Nanobody recognition of an archaeal PUA domain-containing protein

The target is a PUA domain-containing protein from Archaea, and the sequence used may represent just one domain of it. The site considered here spans helices, strands and loops, and mixes charged side chains with nonpolar ones.

Target sequence: MSAKRRYPLRDSTVREIIKELSPKFGDKIKDIFGKLVEIAELENGAEVIISDGEPILVRTEEEIFPLIPAARSLPLKRVTIDMGAVGPITDGADVMAPGVVDANEEIAPGEIVGIEDERHHKLLALGIALREGSSLPGERGKAIKNLHHVGDEFWDLLKIL

The binder is a 121-residue nanobody, numbered sequentially along its chain rather than by an antibody convention.

Starting sequence: QVQLVESGGGLVQAGGSLRLSCAASGFISSLTETYWYRQAPGKEREWVAAISRLGSNKRYADSVKGRFTISRDNAKNTVYLQMNSLKPEDTAVYYCNVDDDGLFGGAISYWGQGTQVTVSA

Here is the predicted structure of the unmutated complex.
């Protein structure tokens, strides 16, 4: 996957992006934006926001979300998965309720959440919660839709751009 | 090459306080996190706290919430763990950890040698 075009964004456009993201990620979202903000338009139609040379955000037709390195600086509510679920999640699988060890109870359905392992508590993926936080652990069913994970196509952009 | 050195451990009575430091040398990615873990004798290493590079996101294990505070001074390339209201069960060797993802991947995990914290009843 490669960029068709890459160019600086106007300050007003950056402010609009921050305003769009603040309800989802809080006011701390502005902190991932540096002095030079660029956009890269990818061949698949997705857009990557680049701050001071570092890719920080992806916009698709469906969602705008931070890339995992930038997401580490955001106050995302976290869901902890068991070690058996790590492999499937890093292969792109959705998080199933039996794989959830713990979850922030304040998570709302539709919220973008951070997914971390139970041993080291390192951010492995971002997902969209399909249930409220208290219902994420369970005996069966999908709990979180996988949105972006280490090793996916967006992760590979971090190495190229 | 990154090197991490923990300091500030020692012997303290229950209810007391200690401040641990994790000083890093070398280049670390601007987006990486710094973690504290601890390992008590005969137990597995457990996570204690994490802080983002900018200090904007701080996370804690339930067992230490409200008692421990993680912070950082980027000018000194040092992360701190302020431990208040210490309990005998906090006795452990405390380790700091940084994963160096390079600019955006290629994880290399760096660990310090640890600092002993002993909390007497």
């Amino acid at each position: 996957m490669s960029a068709k075009r890459r160019y600086p964004l106007r300050d007003s456009t950056v402010r609009e992006i921050i305003k769009e993201l603040s309800p989802k990620f809080g006011d701390k979202i502005k902190d991932i934006f540096g002095k030079l903000v660029e956009i890269a338009e990818l061949e698949n139609g997705a857009e990557v926001i680049i701050s001071d040379g570092e890719p920080i955000l992806v916009r698709t037709e469906e969602e705008i979300f931070p890339l995992i390195p930038a997401a580490r600086s955001l106050p995302l509510k976290r869901v902890t998965i068991d070690m058996g679920a790590v492999g499937p999640i890093t292969d792109g699988a959705d998080v199933m309720a039996p794989g959830v060890v713990d979850a922030n109870e304040e998570i709302a359905p539709g919220e973008i959440v951070g997914i971390e392992d139970e041993r080291h508590h390192k951010l492995l993926a971002l997902g969209i919660a399909l249930r409220e936080g208290s219902s994420l652990p369970g005996e069966r069913g999908k709990a979180i839709k996988n949105l972006h994970h280490v090793g996916d196509e967006f992760w590979d952009l971090l190495k190229i751009l | 090459q990154v090197q991490l050195v923990e300091s500030g451990g020692g012997l303290v009575q229950a209810g007391g306080s200690l401040r641990l430091s994790c000083a890093a040398s070398g280049f670390i990615s601007s987006l990486t996190e710094t973690y504290w873990y601890r390992q008590a004798p005969g137990k597995e290493r457990e996570w204690v706290a994490a802080i983002s590079r900018l200090g904007s996101n701080k996370r804690y294990a339930d067992s230490v919430k409200g008692r421990f505070t993680i912070s950082r001074d980027n000018a000194k390339n040092t992360v701190y763990l302020q431990m208040n209201s210490l309990k005998p069960e906090d006795t452990a060797v405390y380790y700091c950890n940084v994963d160096d993802d390079g600019l955006f991947g290629g994880a290399i995990s760096y660990w310090g040698q640890g600092t002993q914290v002993t909390v007497s009843a």

All structures and binding effects described here are computed, and none is measured in a laboratory. Each mutant is made from, and compared with, the best design so far, called the baseline. The first baseline is the starting design, which the prediction cannot place reliably on the target.

1. The affinity of the E33R mutant is predicted to sink below the baseline. The edit reverses a charge in CDR1, but neither design has a dependable position on the target, so contacts cannot explain the difference. The binder keeps E33.

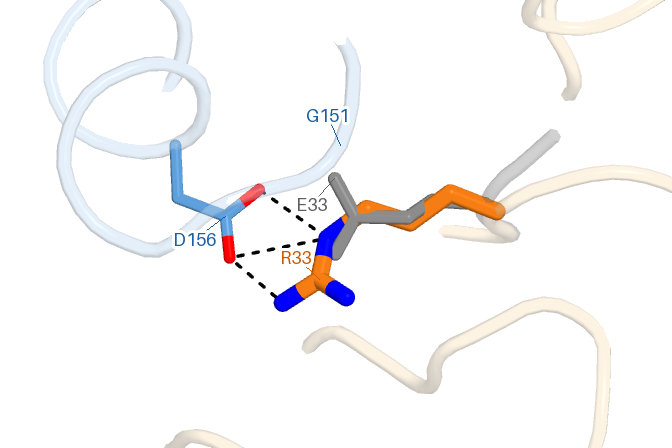
E33R near target G151 and D156, with the old binder laid onto the new pose; the old side chain is gray, the new one orange and the target's residues blue. Only one of the repeated predictions is pictured each time, with dashes for its possible hydrogen bonds; the text goes by what most predictions agree on, which may be fewer bonds.

2. For G105P, the predicted binding verdict is favorable. The binder now settles into a defined pose, although the new CDR3 proline makes no lasting contact with the target. Proline restricts a backbone that glycine leaves flexible, so the gain may come from a more ordered loop. This mutant becomes the baseline.

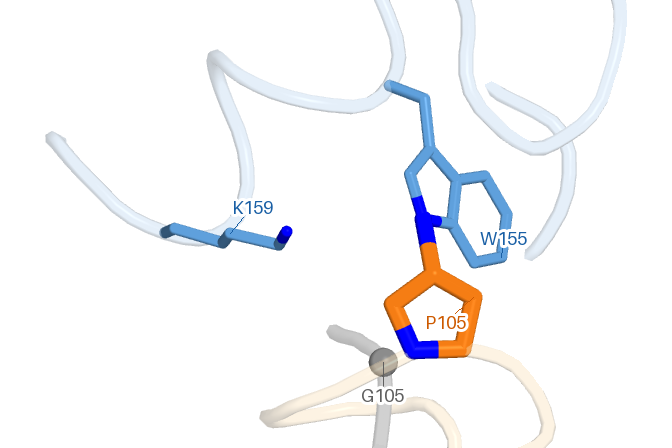
G105P, with target W155 and K159.

3. With E33T, predicted binding is sharply down. In the baseline, binder E33 lies against target R72 and forms a salt bridge with it, whereas the mutant has no reliable pose. Threonine is shorter and uncharged. Since arginine also fares poorly here, the position probably needs its negative charge, and E33 stays.

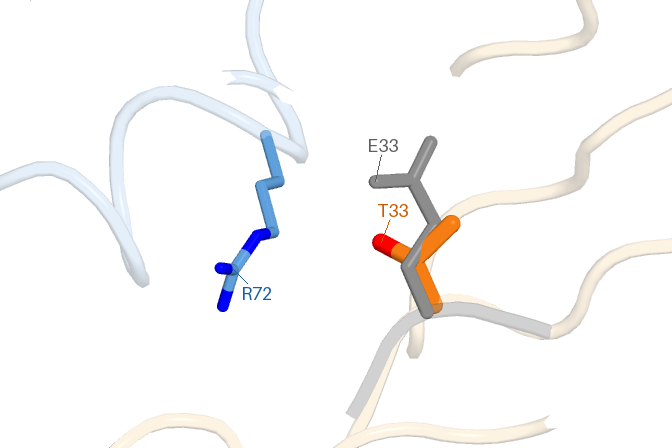
E33T and target R72, with the mutant laid onto the baseline pose.

4. N57L is predicted to leave the nanobody a poorer binder. In CDR2, N57 hydrogen-bonds to the backbone of target R72 and L74 and rests against S73. A leucine side chain cannot make those bonds, which may be why this mutant's placement becomes uncertain. The baseline is unchanged.

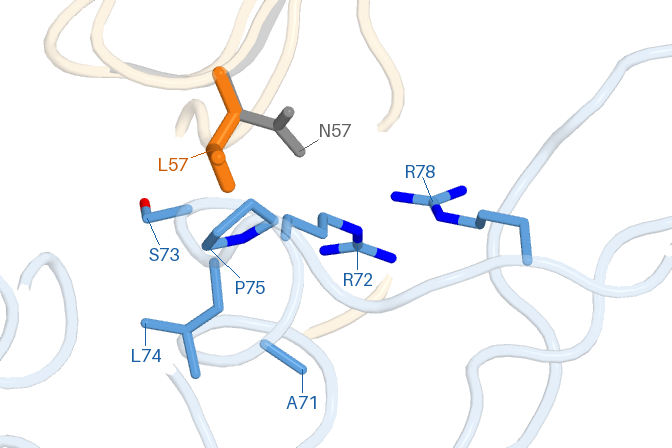
N57L laid onto the baseline pose, with target R72, S73, L74 and P75.

5. Introducing S56G+R59H into CDR2 greatly lowers predicted affinity, and no dependable pose remains. In the baseline, binder S56 bonds through its backbone to target K28 and also bonds to the backbone of S73. Binder R59 forms a salt bridge with target E116, hydrogen-bonds to the H121 backbone and lies against R78 despite their like charges. Glycine loosens the loop, while histidine is shorter than arginine and mostly neutral. Either could be responsible, and both are dropped.

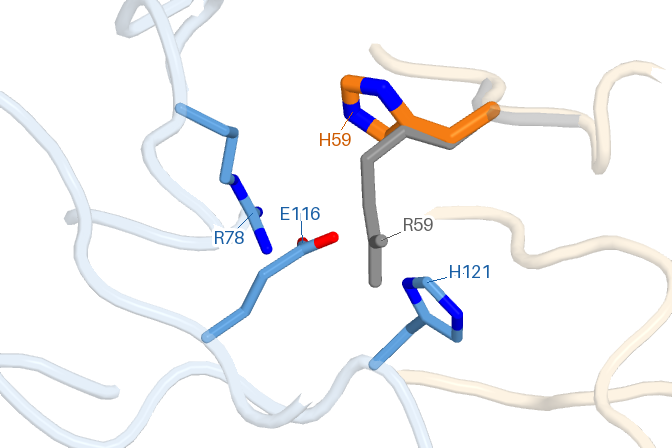
R59H laid onto the baseline pose, with target R78, E116 and H121.

6. After L103I, the nanobody is expected to bind about as before. Neither isomer holds a persistent target contact from this CDR3 position, which probably explains the tolerance. Elsewhere, binder L31 loses touch with target E54 and P69 at no evident cost. The baseline retains L103.

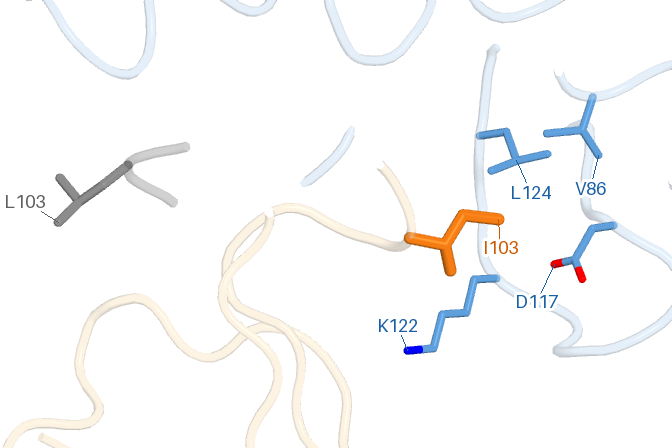
L103I near target V86, D117, K122 and L124, with the old binder laid onto the new pose.

7. The D99E mutant's predicted affinity falls below the baseline. Binder D99, in CDR3, sits against target K122 and forms a salt bridge with it, while the mutant cannot be placed with confidence. Glutamate preserves the charge but adds a methylene group, suggesting that the position of the carboxylate matters as well as its sign. D99 is kept.

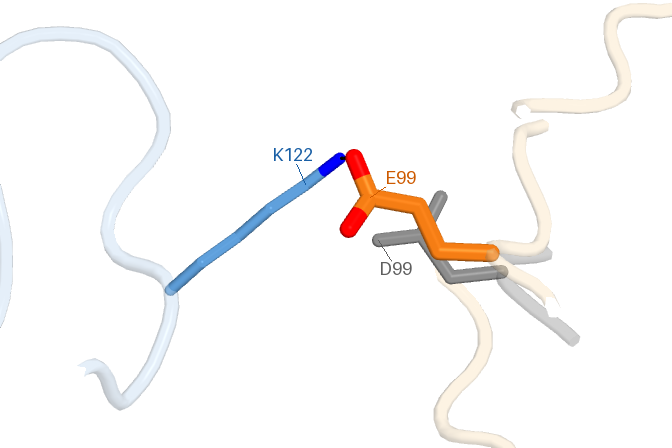
D99E, with target K122.

8. For L31F+N57H, the computed verdict on binding is unfavorable. In the baseline, binder L31 nestles against target E54 and P69, and N57 bonds to the backbone of R72 and L74. The mutant has no trustworthy pose. Phenylalanine may be too bulky, or histidine may misdirect the hydrogen bonds, but their effects cannot be separated. Neither edit is retained.

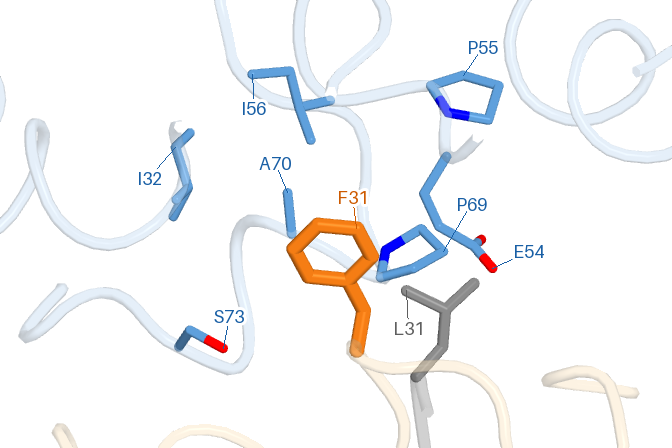
L31F, with target residues including I32, E54, P69 and A70.

9. With S30R+G106L, predicted binding is up by a large margin. Binder S30 only grazes target E54, whereas R30 forms a salt bridge with it and hydrogen-bonds to S51 and the I32 backbone. A long, positive side chain suits this acidic, polar patch. Position 106 has no stable contact before or after. Elsewhere, binder S29 gains a hydrogen bond to target E54, binder E33 pairs with R78, and binder L54 meets S73. The visible changes point toward R30, but neither edit is tested alone. Both enter the baseline.

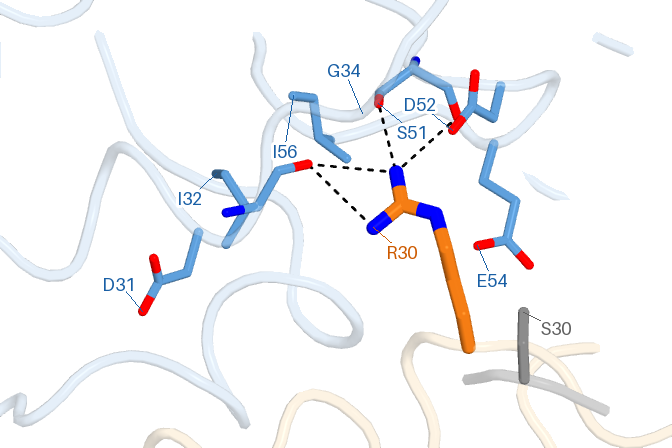
S30R, with target residues including I32, S51 and E54.

10. On this new baseline, N57L is predicted to make a much poorer binder. N57 still bonds to the backbone of target R72 and L74 and touches S73, and with leucine the pose again becomes unreliable. The gains elsewhere apparently cannot replace this polar anchor, so N57 stays.

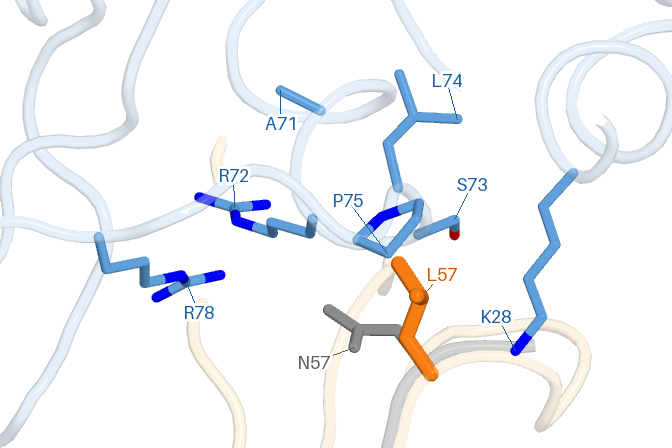
N57L laid onto the baseline pose, with target K28, R72, S73, L74 and P75.

11. Introducing R53I+N57L lowers modelled affinity severely. Binder R53, in CDR2, has no regular target contact, N57 gives up the same backbone bonds, and the mutant finds no dependable pose. N57L alone already causes a large predicted loss on this baseline, so the pair shows only that R53I does not rescue it. Both edits are set aside.

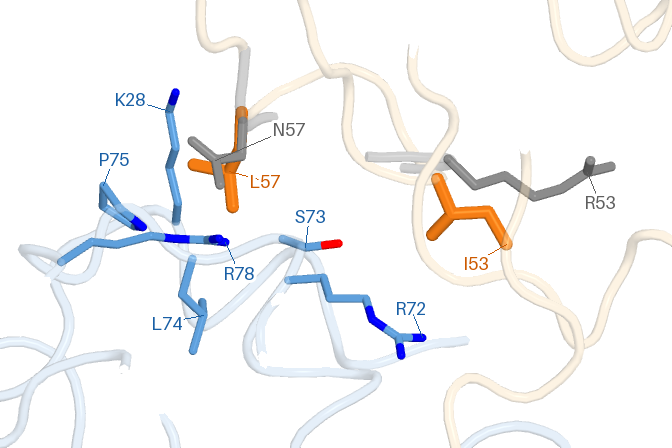
R53I+N57L laid onto the baseline pose, with target K28, R72, S73 and L74.

12. After G102R, the nanobody is predicted to bind more tightly. G102 just brushes target K159, and the arginine holds no consistent contact. Nearby in CDR3, however, binder D101 now leans on target W155 and F104 on V150, while the bridge from binder R30 to target E54 lapses. The benefit is probably indirect, arising from a changed loop shape. R102 joins the baseline.

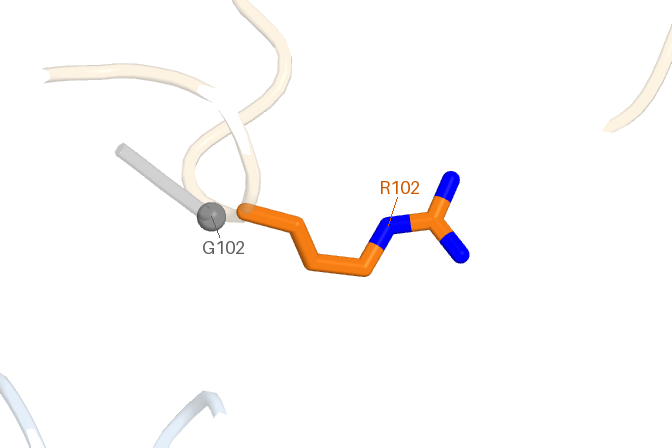
G102R, with no target residue close enough to be drawn.

13. The G55N mutant's predicted affinity rises above the baseline. Glycine makes no lasting contact from this CDR2 position, but asparagine fits against target D31 and S73, hydrogen-bonding to D31 and to the S73 backbone. Its amide, both donor and acceptor, seems well matched to this polar surface.

The neighbors adjust. Binder S56 loses its contact with target K28 and its bond to the S73 backbone, N57 gains a bond to K28, and binder L54 reaches I32. Binder R30 trades the backbone of target I32 for that of S51. N55 is carried forward.

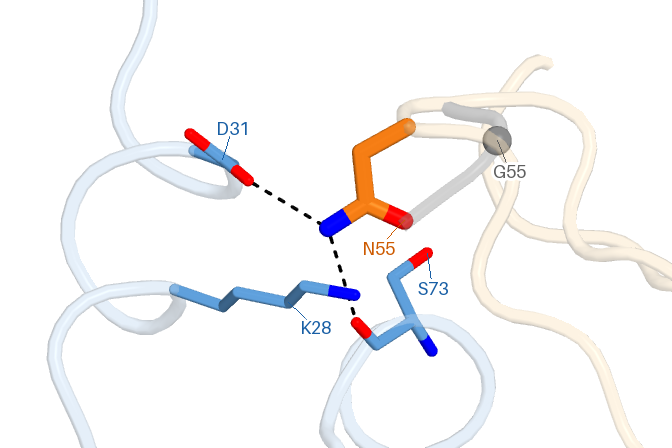
G55N, with target K28, D31 and S73.

14. For L54R, the predicted verdict is unfavorable. Binder L54 rests against target D31, I32 and S73. Arginine keeps the I32 and S73 contacts, forms a salt bridge with target E54, and hydrogen-bonds to S73 and the P69 backbone. Binder N57 also regains its bond to the R72 backbone. However, binder R30 loses its bonds to S51, and L31 leaves A70. The new arginine may compete with R30 for the acidic patch, or be costly to bury where leucine fits. L54 remains.

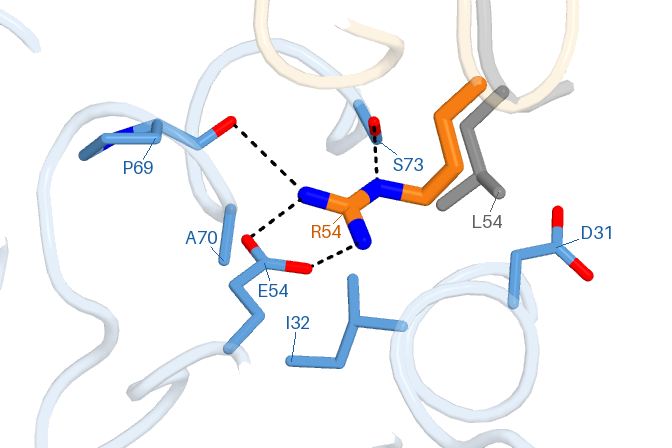
L54R, with target D31, I32, E54, P69 and S73.

15. With N57L+F104H, predicted binding is up. Binder N57, by now bonded to target K28 and the L74 backbone, gives way to a leucine that lies against K28, S73, L74 and P75. In CDR3, F104 touches target T90 in this baseline, whereas H104 touches V150. Binder P105 gains contact with K122, and L106 with D117 and H120.

Leucine at 57 accompanies predicted losses in mutants 4, 10 and 11, so context evidently matters. N55 may now supply the polar anchor, freeing position 57 for nonpolar contact. Alternatively, H104 may improve the fit of CDR3 enough to outweigh a continuing cost. Both edits pass into the baseline.

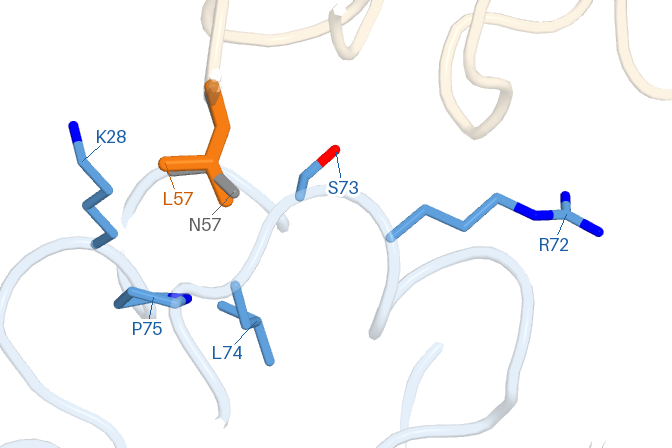
N57L, with target K28, R72, S73, L74 and P75.

16. L31G is predicted to leave binding essentially unchanged. The leucine's contacts with target E54, P69 and A70 disappear, but glycine preserves the hydrogen bond from the binder's backbone to R72. Binder S29 also loses its bond to target E54, and R30 its bonds to S51. The backbone interaction may matter more here than the side chain, though the contacts do not fully explain the tolerance. The baseline keeps L31.

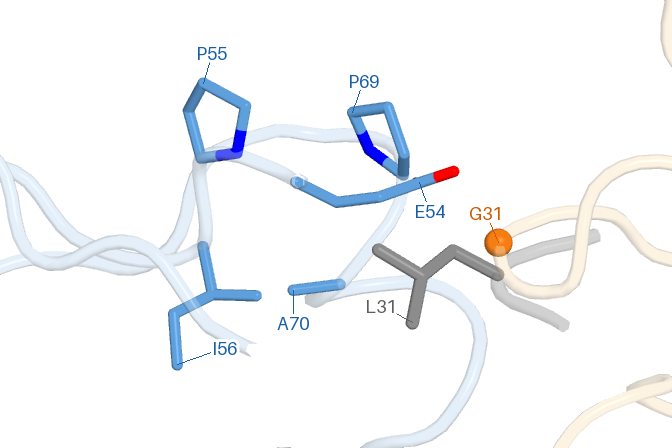
L31G, with target E54, P55, I56, P69 and A70.

The best design overall is mutant 15, which carries S30R+G55N+N57L+G102R+F104H+G105P+G106L. It has a confidently modelled interface and is predicted to bind far better than the starting design.

Final sequence: QVQLVESGGGLVQAGGSLRLSCAASGFISRLTETYWYRQAPGKEREWVAAISRLNSLKRYADSVKGRFTISRDNAKNTVYLQMNSLKPEDTAVYYCNVDDDRLHPLAISYWGQGTQVTVSA

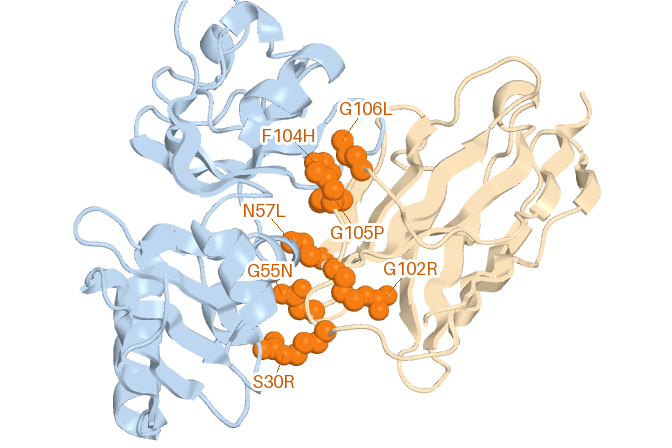
The final complex, with the target pale blue, the binder pale orange and the side chains that differ from the start as orange spheres.

The predictions favor a binder that complements this target's charges. In the final model, acidic binder residues meet its arginines, with E33 bridging to R78, and D99 and D101 to R72. Basic residues meet its glutamates, with R30 bridging to target E54 and R59 to E116.

Around target S73, the favored CDR2 combines a small polar amide at 55 with leucine at 54 and, in the final context, at 57. In CDR3, proline at 105 and leucine at 106 cover a largely nonpolar surface that includes target V86, L124, V150 and W155, with H104 alongside. Binder Y35 and N97 engage target K122. The framework residues Y37, E44 and W47 meet target H120, R119 and H121, although no mutant tests them.

The predictions argue against removing the acid at 33, lengthening it at 99, placing arginine at 54 or combining S56G with R59H. They also disfavor giving up the hydrogen bonds of N57 without supporting changes elsewhere. Glycine at 31 and isoleucine at 103 appear tolerated, but bring no predicted gain.